The surface that this minibinder covers on its target, a DUF1851 domain-containing protein, runs from a loop and strand near the N-terminus to the start of a helix. It offers exposed backbone, hydrophobic and aromatic side chains, and several acidic groups. All structures and binding outcomes here are computed predictions, not experimental measurements.

Target sequence: MAWNGATVDTTAWIEHRRGLDGELLGWMRPEGDAFVVIDLLGRERTEALDWLAAEEFLEELGIGYLADKYELKLETGQWQPVRIIEVSTAVISLKQEDCGDMTAPSVYYRASFPMDERELRPAA

Starting binder, the first working design: GKENYRGKSLYIIKAENNIYIKATMDGERHLFMIFKEGDKLSLIHFKGSKKIINADNLSKEEVLEILKEYLSKDIYEENKDIVEEFIEELLQ

In silico complex, binder last:
Amino acid sequence: MAWNGATVDTTAWIEHRRGLDGELLGWMRPEGDAFVVIDLLGRERTEALDWLAAEEFLEELGIGYLADKYELKLETGQWQPVRIIEVSTAVISLKQEDCGDMTAPSVYYRASFPMDERELRPAA
Amino acid sequence: GKENYRGKSLYIIKAENNIYIKATMDGERHLFMIFKEGDKLSLIHFKGSKKIINADNLSKEEVLEILKEYLSKDIYEENKDIVEEFIEELLQ
Repeated sequence: MAWNGATVDTTAWIEHRRGLDGELLGWMRPEGDAFVVIDLLGRERTEALDWLAAEEFLEELGIGYLADKYELKLETGQWQPVRIIEVSTAVISLKQEDCGDMTAPSVYYRASFPMDERELRPAA
Repeated sequence: GKENYRGKSLYIIKAENNIYIKATMDGERHLFMIFKEGDKLSLIHFKGSKKIINADNLSKEEVLEILKEYLSKDIYEENKDIVEEFIEELLQ
């Protein structure tokens, strides 16, 4: 069985966690003396910043964006409203918005980490 | 893989070829980055935003001496066994 997802080498990435509860906020990838901020979807959020600025960026960013509404580009080219339900460096799990129909089966999608920006966008 | 060690005043991330040590001392955040480069080590130390050590071609003993000097005595002594273990594992 073959997965059609990209594997990224995260061994150089430095985790940053919130001090209050230890929640993972994201990563800082070293580039020389500076650090690029990586969010939980694996997206580069900044130019390279000094170490403290990168940590402060992650603290301010938080994780609330994971609860936003998104649209996922399906293989048909259609943009499907979805919610993010789980993130990890192995997989990103998404659930189709069901428009309130509690009798419909739940539909789930799996995407690779990092999440391709061309395939997942904020809903308006 | 990665291994994480979370102590009271110290956080260590050990990867295959790197160790990162984060500590807060005297109200200031410190980061030590230790890299395997062949059979030698290199070390970068940030105190806040300032890089105050950037050294190559270090032995295990030289790295430990730097950590002993630049981590506070209490933090180093509380964690020296795990720090030494992680550095030994890095060189294997």

The 92-residue binder faces this surface mainly with its β-strands. Each round mutates the working design and is compared with it.

Round 1 makes H30T and K51P. Binder His30 grazes target Trp51, while binder Lys51 forms a salt bridge with target Asp33. The variant scores below the working design and has no reliable placement on the target. Proline removes both the charge and a backbone NH from a strand, and either loss could matter.

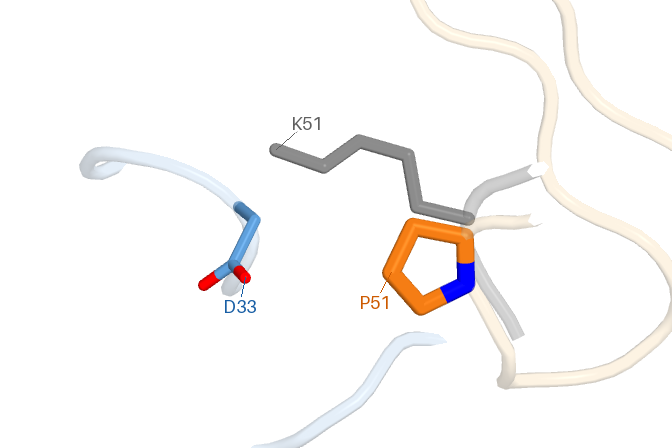
K51P beside target Asp33, with the old side chain gray, the new one orange and the target blue. Each close-up shows one of several predicted models, with close polar atoms joined by dashes; a bond that most other predictions lack is treated as absent in the text.

Round 2 pairs K2E with K22I. Binder Lys2 hydrogen-bonds to the backbone of target Thr10 and Trp13. Binder Lys22 hydrogen-bonds to target His16 and the Glu15 backbone, and pairs with Glu55. The result underperforms in silico, its binding mode uncertain. Losing positive charge and adding negative charge probably suits this acidic surface poorly.

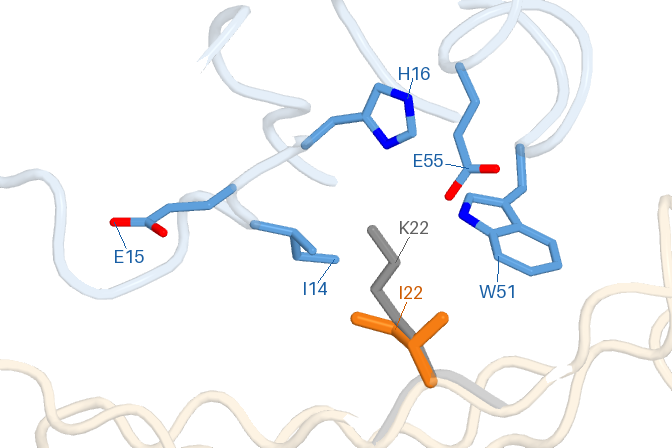
K22I overlaid on the earlier pose, near target Glu15, His16 and Glu55.

Round 3 brings A15F and S49A. Binder Ala15 rests on target Thr11, and binder Ser49 brushes target Asp50 and Leu52. The variant scores about level with the working design and is not kept. Phe15 also reaches target Ala12, but binder Tyr20 loses its packing there, so gains and losses may cancel.

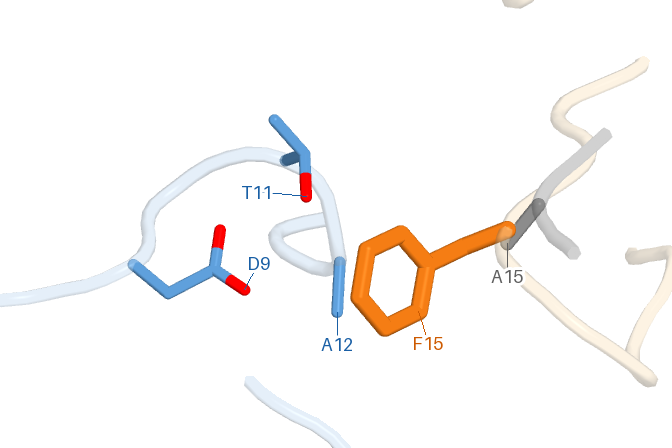
A15F near target Thr11 and Ala12, with the old binder overlaid on the new pose.

Round 4 combines Y20F, R29E and K51N. Binder Tyr20 lies against target Ala12 and Ile14 and hydrogen-bonds to the Ala12 backbone. Binder Arg29 covers target Trp51 and Leu52 and pairs with Glu55, while binder Lys51 pairs with target Asp33. This set scores below the working design, with no dependable pose. It removes a hydroxyl and both salt-bridging groups, and the new glutamate may repel Glu55.

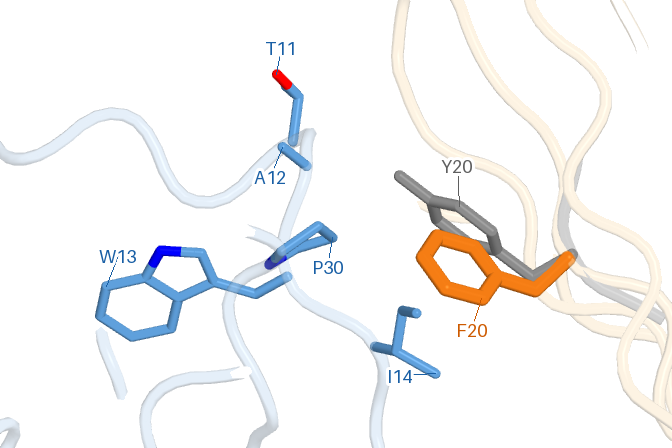
Y20F overlaid on the earlier pose, near target Ala12, Ile14 and Pro30.

In round 5 the mutations are N18W, K22T and H30V. Binder Asn18 skims target Thr11 and Ala12, His30 skims target Trp51, and Lys22 bonds to target Glu15, His16 and Glu55. The variant underperforms in silico and cannot be placed with confidence. A bulky tryptophan may crowd the target loop, although the effects cannot be separated.

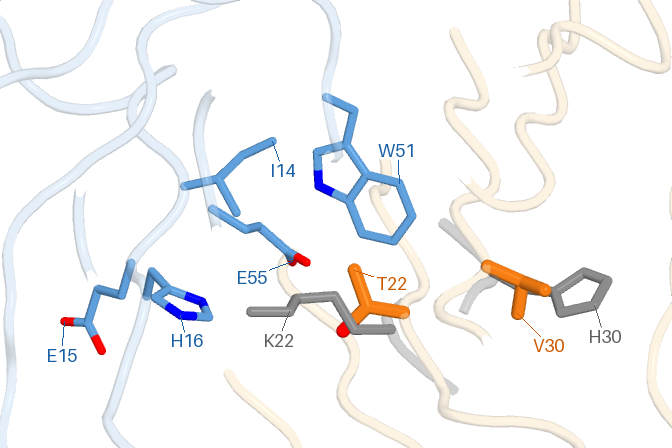
K22T and H30V near target Glu15, His16, Trp51 and Glu55.

Round 6 joins I13V to K22T. Binder Ile13 sits against target Ile14 and Glu15, and Lys22 has the same polar partners as before. The pair scores above the working design and replaces it. The binder shifts: Val13 keeps the Ile14 contact, Thr22 only grazes target Trp51, and binder Tyr11 now hydrogen-bonds to the target's Glu15 backbone. Smaller side chains may let the sheet settle differently. K22T also appeared in round 5, so its companions evidently matter.

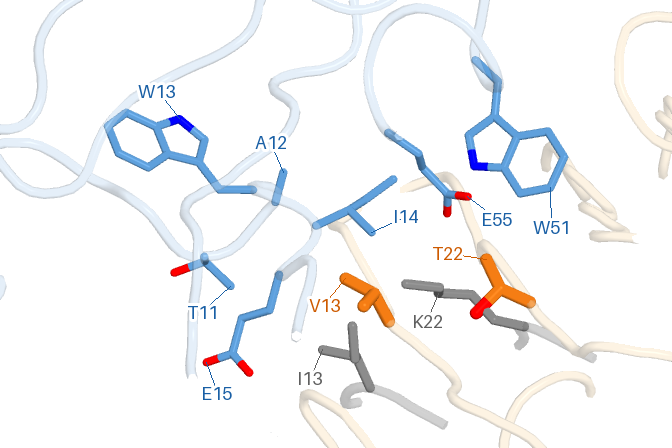
I13V and K22T near target Ile14, Glu15, Trp51 and Glu55.

Round 7 introduces L31K, M33L and K51Y. Binder Leu31 contacts target Phe35 and Trp51, binder Met33 contacts target Asp33 and Phe35, and binder Lys51 pairs with Asp33. The variant scores far below the working design, and its pose is unresolved. Placing a charge against aromatic rings while removing a salt bridge is a plausible cause.

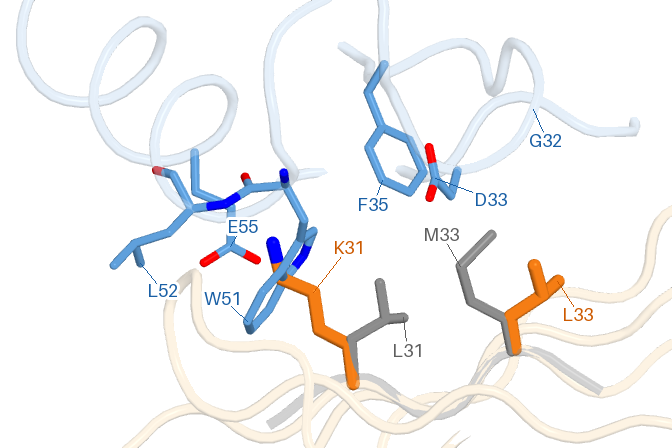
L31K and M33L overlaid on the earlier pose, near target Asp33, Phe35 and Trp51.

Round 8 makes A15V and T22K. Binder Ala15 now touches target Ala12, and Thr22 lies at the fringe of target Trp51. This variant outperforms the working design in silico and is carried forward. Val15 keeps the Ala12 contact, while the restored Lys22 lies along Trp51 and bonds to target His16 and Glu55. Binder Tyr20 also reaches target Phe35. Lysine's hydrocarbon stem and charged tip seem well matched to a ring beside an acid, though strand-favoring valine may share the credit.

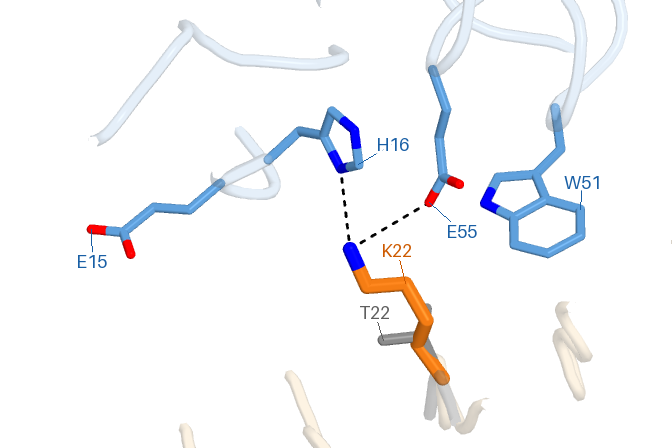
T22K among target Glu15, His16, Trp51 and Glu55.

Round 9 tests E3I, R29M and F46Y. Binder Glu3 has no lasting target contact. Arg29 lies over target Trp51 and Leu52 and pairs with Glu55 and Glu59, and Phe46 leans on target Trp51. The combination scores above the working design and takes its place. Met29 keeps the hydrophobic contacts without the salt bridges, Tyr46 brushes target Asp33 and Asp50, and Ile3 makes no steady contact. The pose shifts, bringing binder Tyr11 and Tyr20 onto Trp51, and this new packing may outweigh the lost charge pairs.

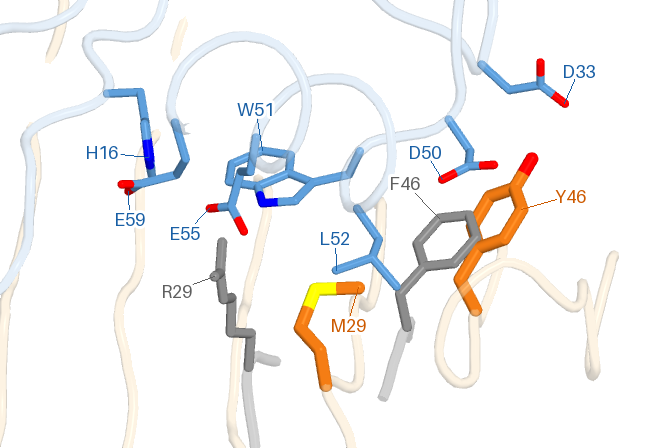
R29M and F46Y near target Asp33, Asp50, Trp51, Leu52, Glu55 and Glu59.

Round 10 applies Y20H and K51R. Binder Tyr20 now spans target Ile14, Pro30, Phe35 and Trp51, and binder Lys51 still pairs with target Asp33. The variant underperforms by a wide margin in silico, with no trustworthy pose. Arginine preserves the charge, so suspicion falls on the smaller, more polar histidine, though neither mutation is tested alone.

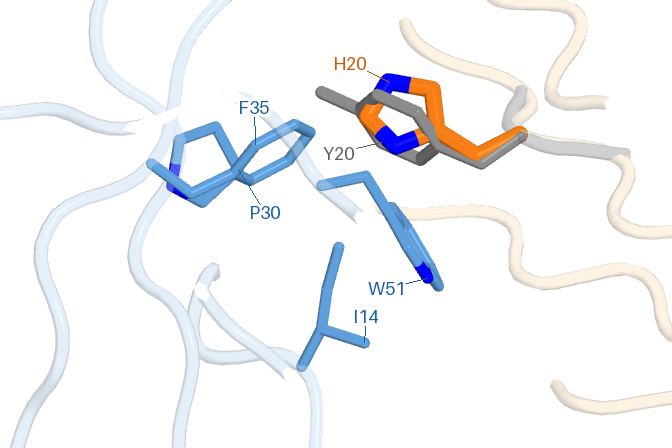
Y20H overlaid on the earlier pose, near target Ile14, Pro30, Phe35 and Trp51.

Round 11 makes L31D and F35V. Binder Leu31 presses on target Trp51, and the binder's own Phe35 just reaches target Gly32. The pair scores far below the working design. In a shifted pose, Asp31 hydrogen-bonds to Trp51 but sits near target Glu55, and Val35 has no steady partner. Binder Tyr11 and Met29 both leave Trp51. Charge repulsion and lost packing probably cost more than the hydrogen bond returns.

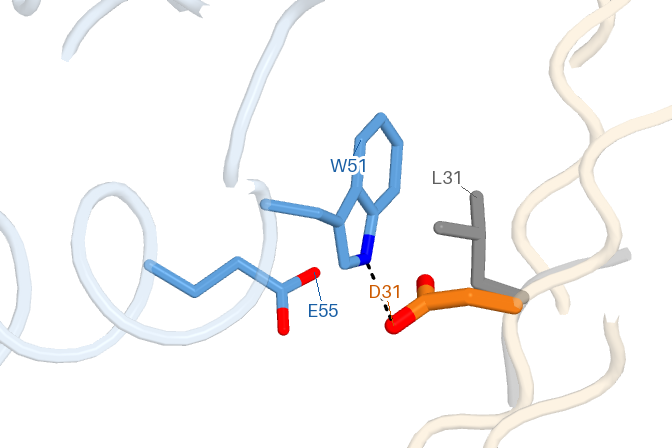
L31D near target Trp51 and Glu55, with the old binder overlaid on the new pose.

Round 12 pairs M33A with I44M. Binder Met33 lies against target Asp33 and Phe35, and binder Ile44 also meets Asp33. In silico the variant underperforms heavily, leaving its placement in doubt. Alanine probably opens a gap over Phe35 that the new methionine on the next strand does not fill.

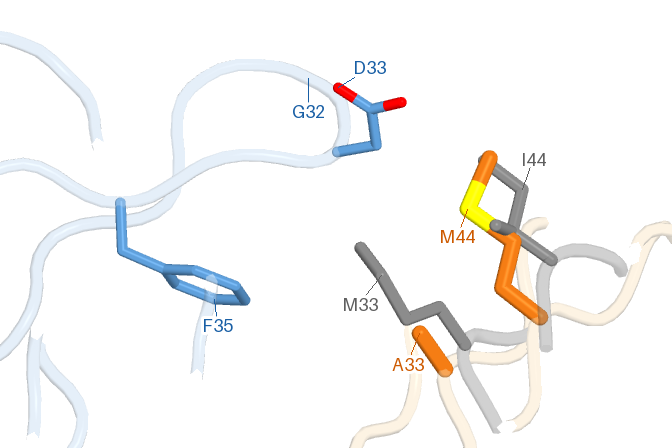
M33A and I44M near target Gly32, Asp33 and Phe35.

Round 13 brings F35M and Y46R. Binder Phe35 grazes target Gly32, and binder Tyr46 grazes target Asp33 and Asp50. The variant scores about the same as the working design, which stays. Met35 makes no consistent contact, and Arg46 rests on Asp50 without forming a salt bridge. Both positions appear peripheral enough to tolerate these changes.

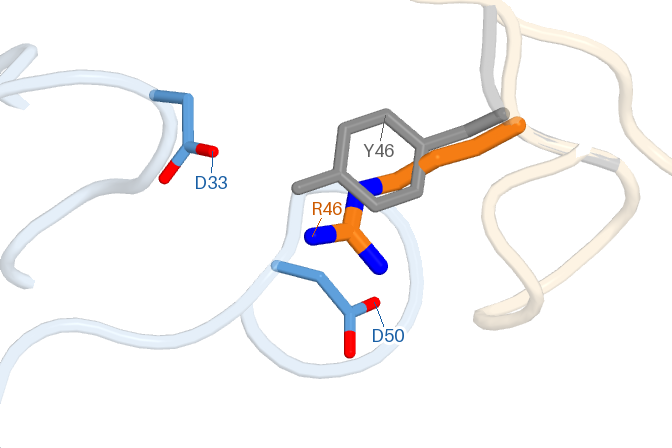
Y46R beside target Asp33 and Asp50.

Round 14 combines Y20M and K22N. Binder Tyr20 covers the hydrophobic patch around target Ile14 and Phe35, while Lys22 contacts target Trp51 and pairs with Glu55. The result scores far below the working design and yields no convincing pose. Methionine lacks the broad ring and asparagine lacks the reach and charge, so neighboring contacts are probably lost together.

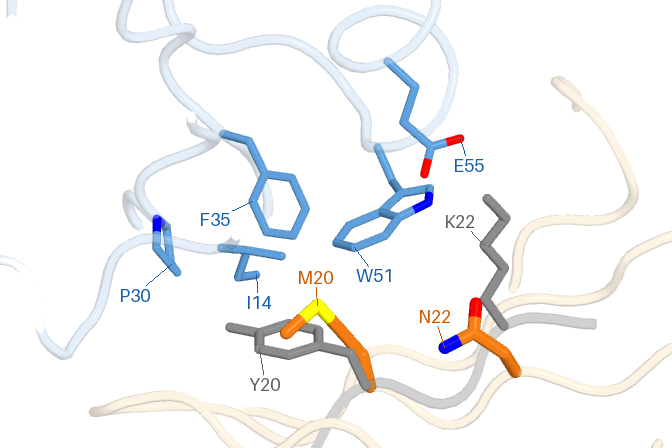
Y20M and K22N near target Ile14, Pro30, Phe35, Trp51 and Glu55.

Round 15 introduces E16D, K22G and Y46F. Binder Glu16 skims target Ala12, Lys22 engages target Trp51 and Glu55, and Tyr46 lightly touches target Asp33 and Asp50. The variant underperforms sharply in silico, with an uncertain pose. Earlier working designs carried Phe46, so glycine is the likelier culprit, since it removes the side chain and can loosen a strand.

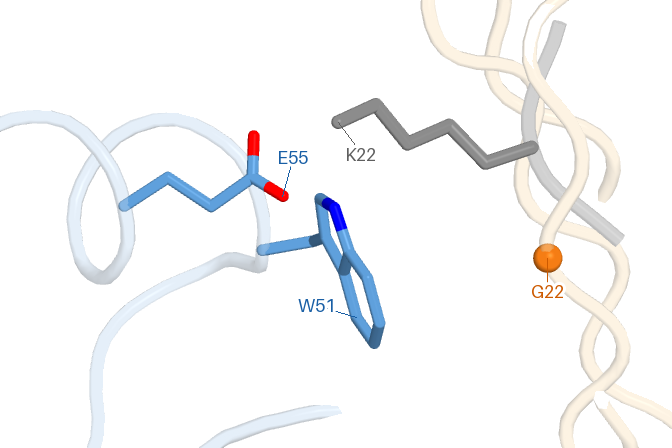
K22G beside target Trp51 and Glu55.

Round 16 makes V15H and M29F. Binder Val15 nestles against target Ala12 and Ile14, and Met29 against target Trp51 and Leu52. The pair scores far below the working design, and no reliable complex emerges. Rigid rings may fit these sites poorly. Position 15 accepted phenylalanine in round 3, albeit in an earlier pose, so bulk alone is a doubtful explanation there.

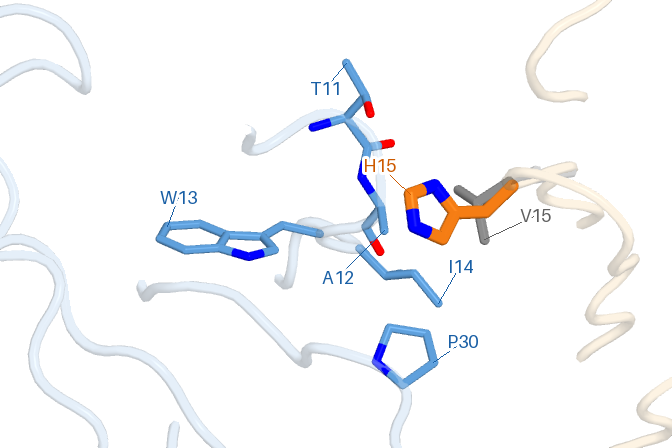
V15H overlaid on the earlier pose, near target Thr11, Ala12 and Ile14.

Round 17 tests E16D, K22P and L31A. Binder Glu16 brushes target Ala12, Lys22 and Leu31 both lie on target Trp51, and Lys22 also pairs with target Glu55. This variant underperforms greatly in silico and has no well-defined pose. The mutations probably uncover Trp51 and remove the salt bridge, and proline may also distort the strand.

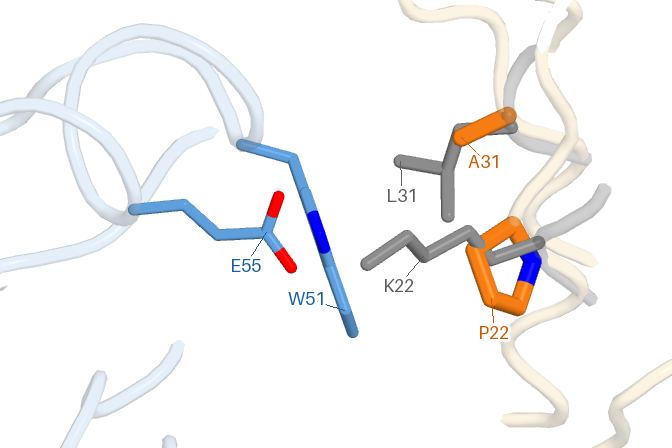
K22P and L31A overlaid on the earlier pose, beside target Trp51 and Glu55.

The best design is the one from round 9. It carries E3I, I13V, A15V, R29M and F46Y, scores far above the starting binder, and has a confidently predicted interface.

Final sequence: GKINYRGKSLYIVKVENNIYIKATMDGEMHLFMIFKEGDKLSLIHYKGSKKIINADNLSKEEVLEILKEYLSKDIYEENKDIVEEFIEELLQ

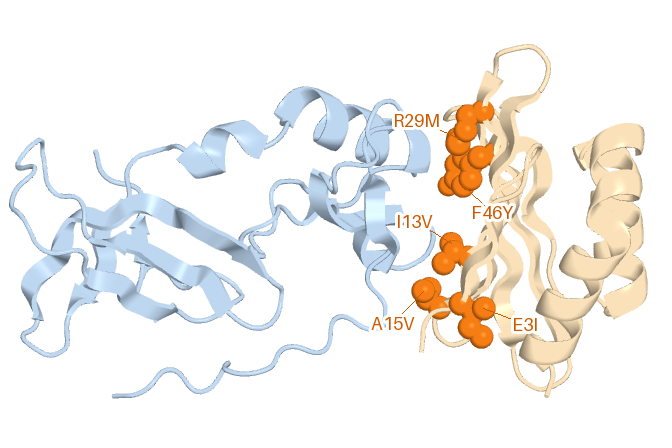
The final complex, with the target pale blue, the binder pale orange and side chains that differ from the start as orange spheres.

Because mutations come in groups, the preferences at single positions are inferences. The predictions favor a binder that surrounds target Trp51 with nonpolar surface, supplied here by Tyr11, Tyr20, Met29, Leu31 and the stem of Lys22. Binder position 20 suits a tyrosine that also spans target Ile14, Pro30 and Phe35. Compact valines at binder positions 13 and 15 fit against target Ile14, and a long, flexible methionine at 33 reaches target Phe35.

Around this core, the predictions favor lysines at binder positions 22 and 51, paired with target Glu55 and Asp33 respectively, although threonine at 22 serves in one pose. Binder Lys2 and Ser49 add hydrogen bonds to the target's Trp13 backbone and Asp50, and positions 35 and 46 allow some variation. The changes to avoid, by these predictions, are charge at binder position 31, acids near target Glu55, replacing Tyr20, trimming Leu31 or Met33 to alanine, and proline or glycine in the contacting strands.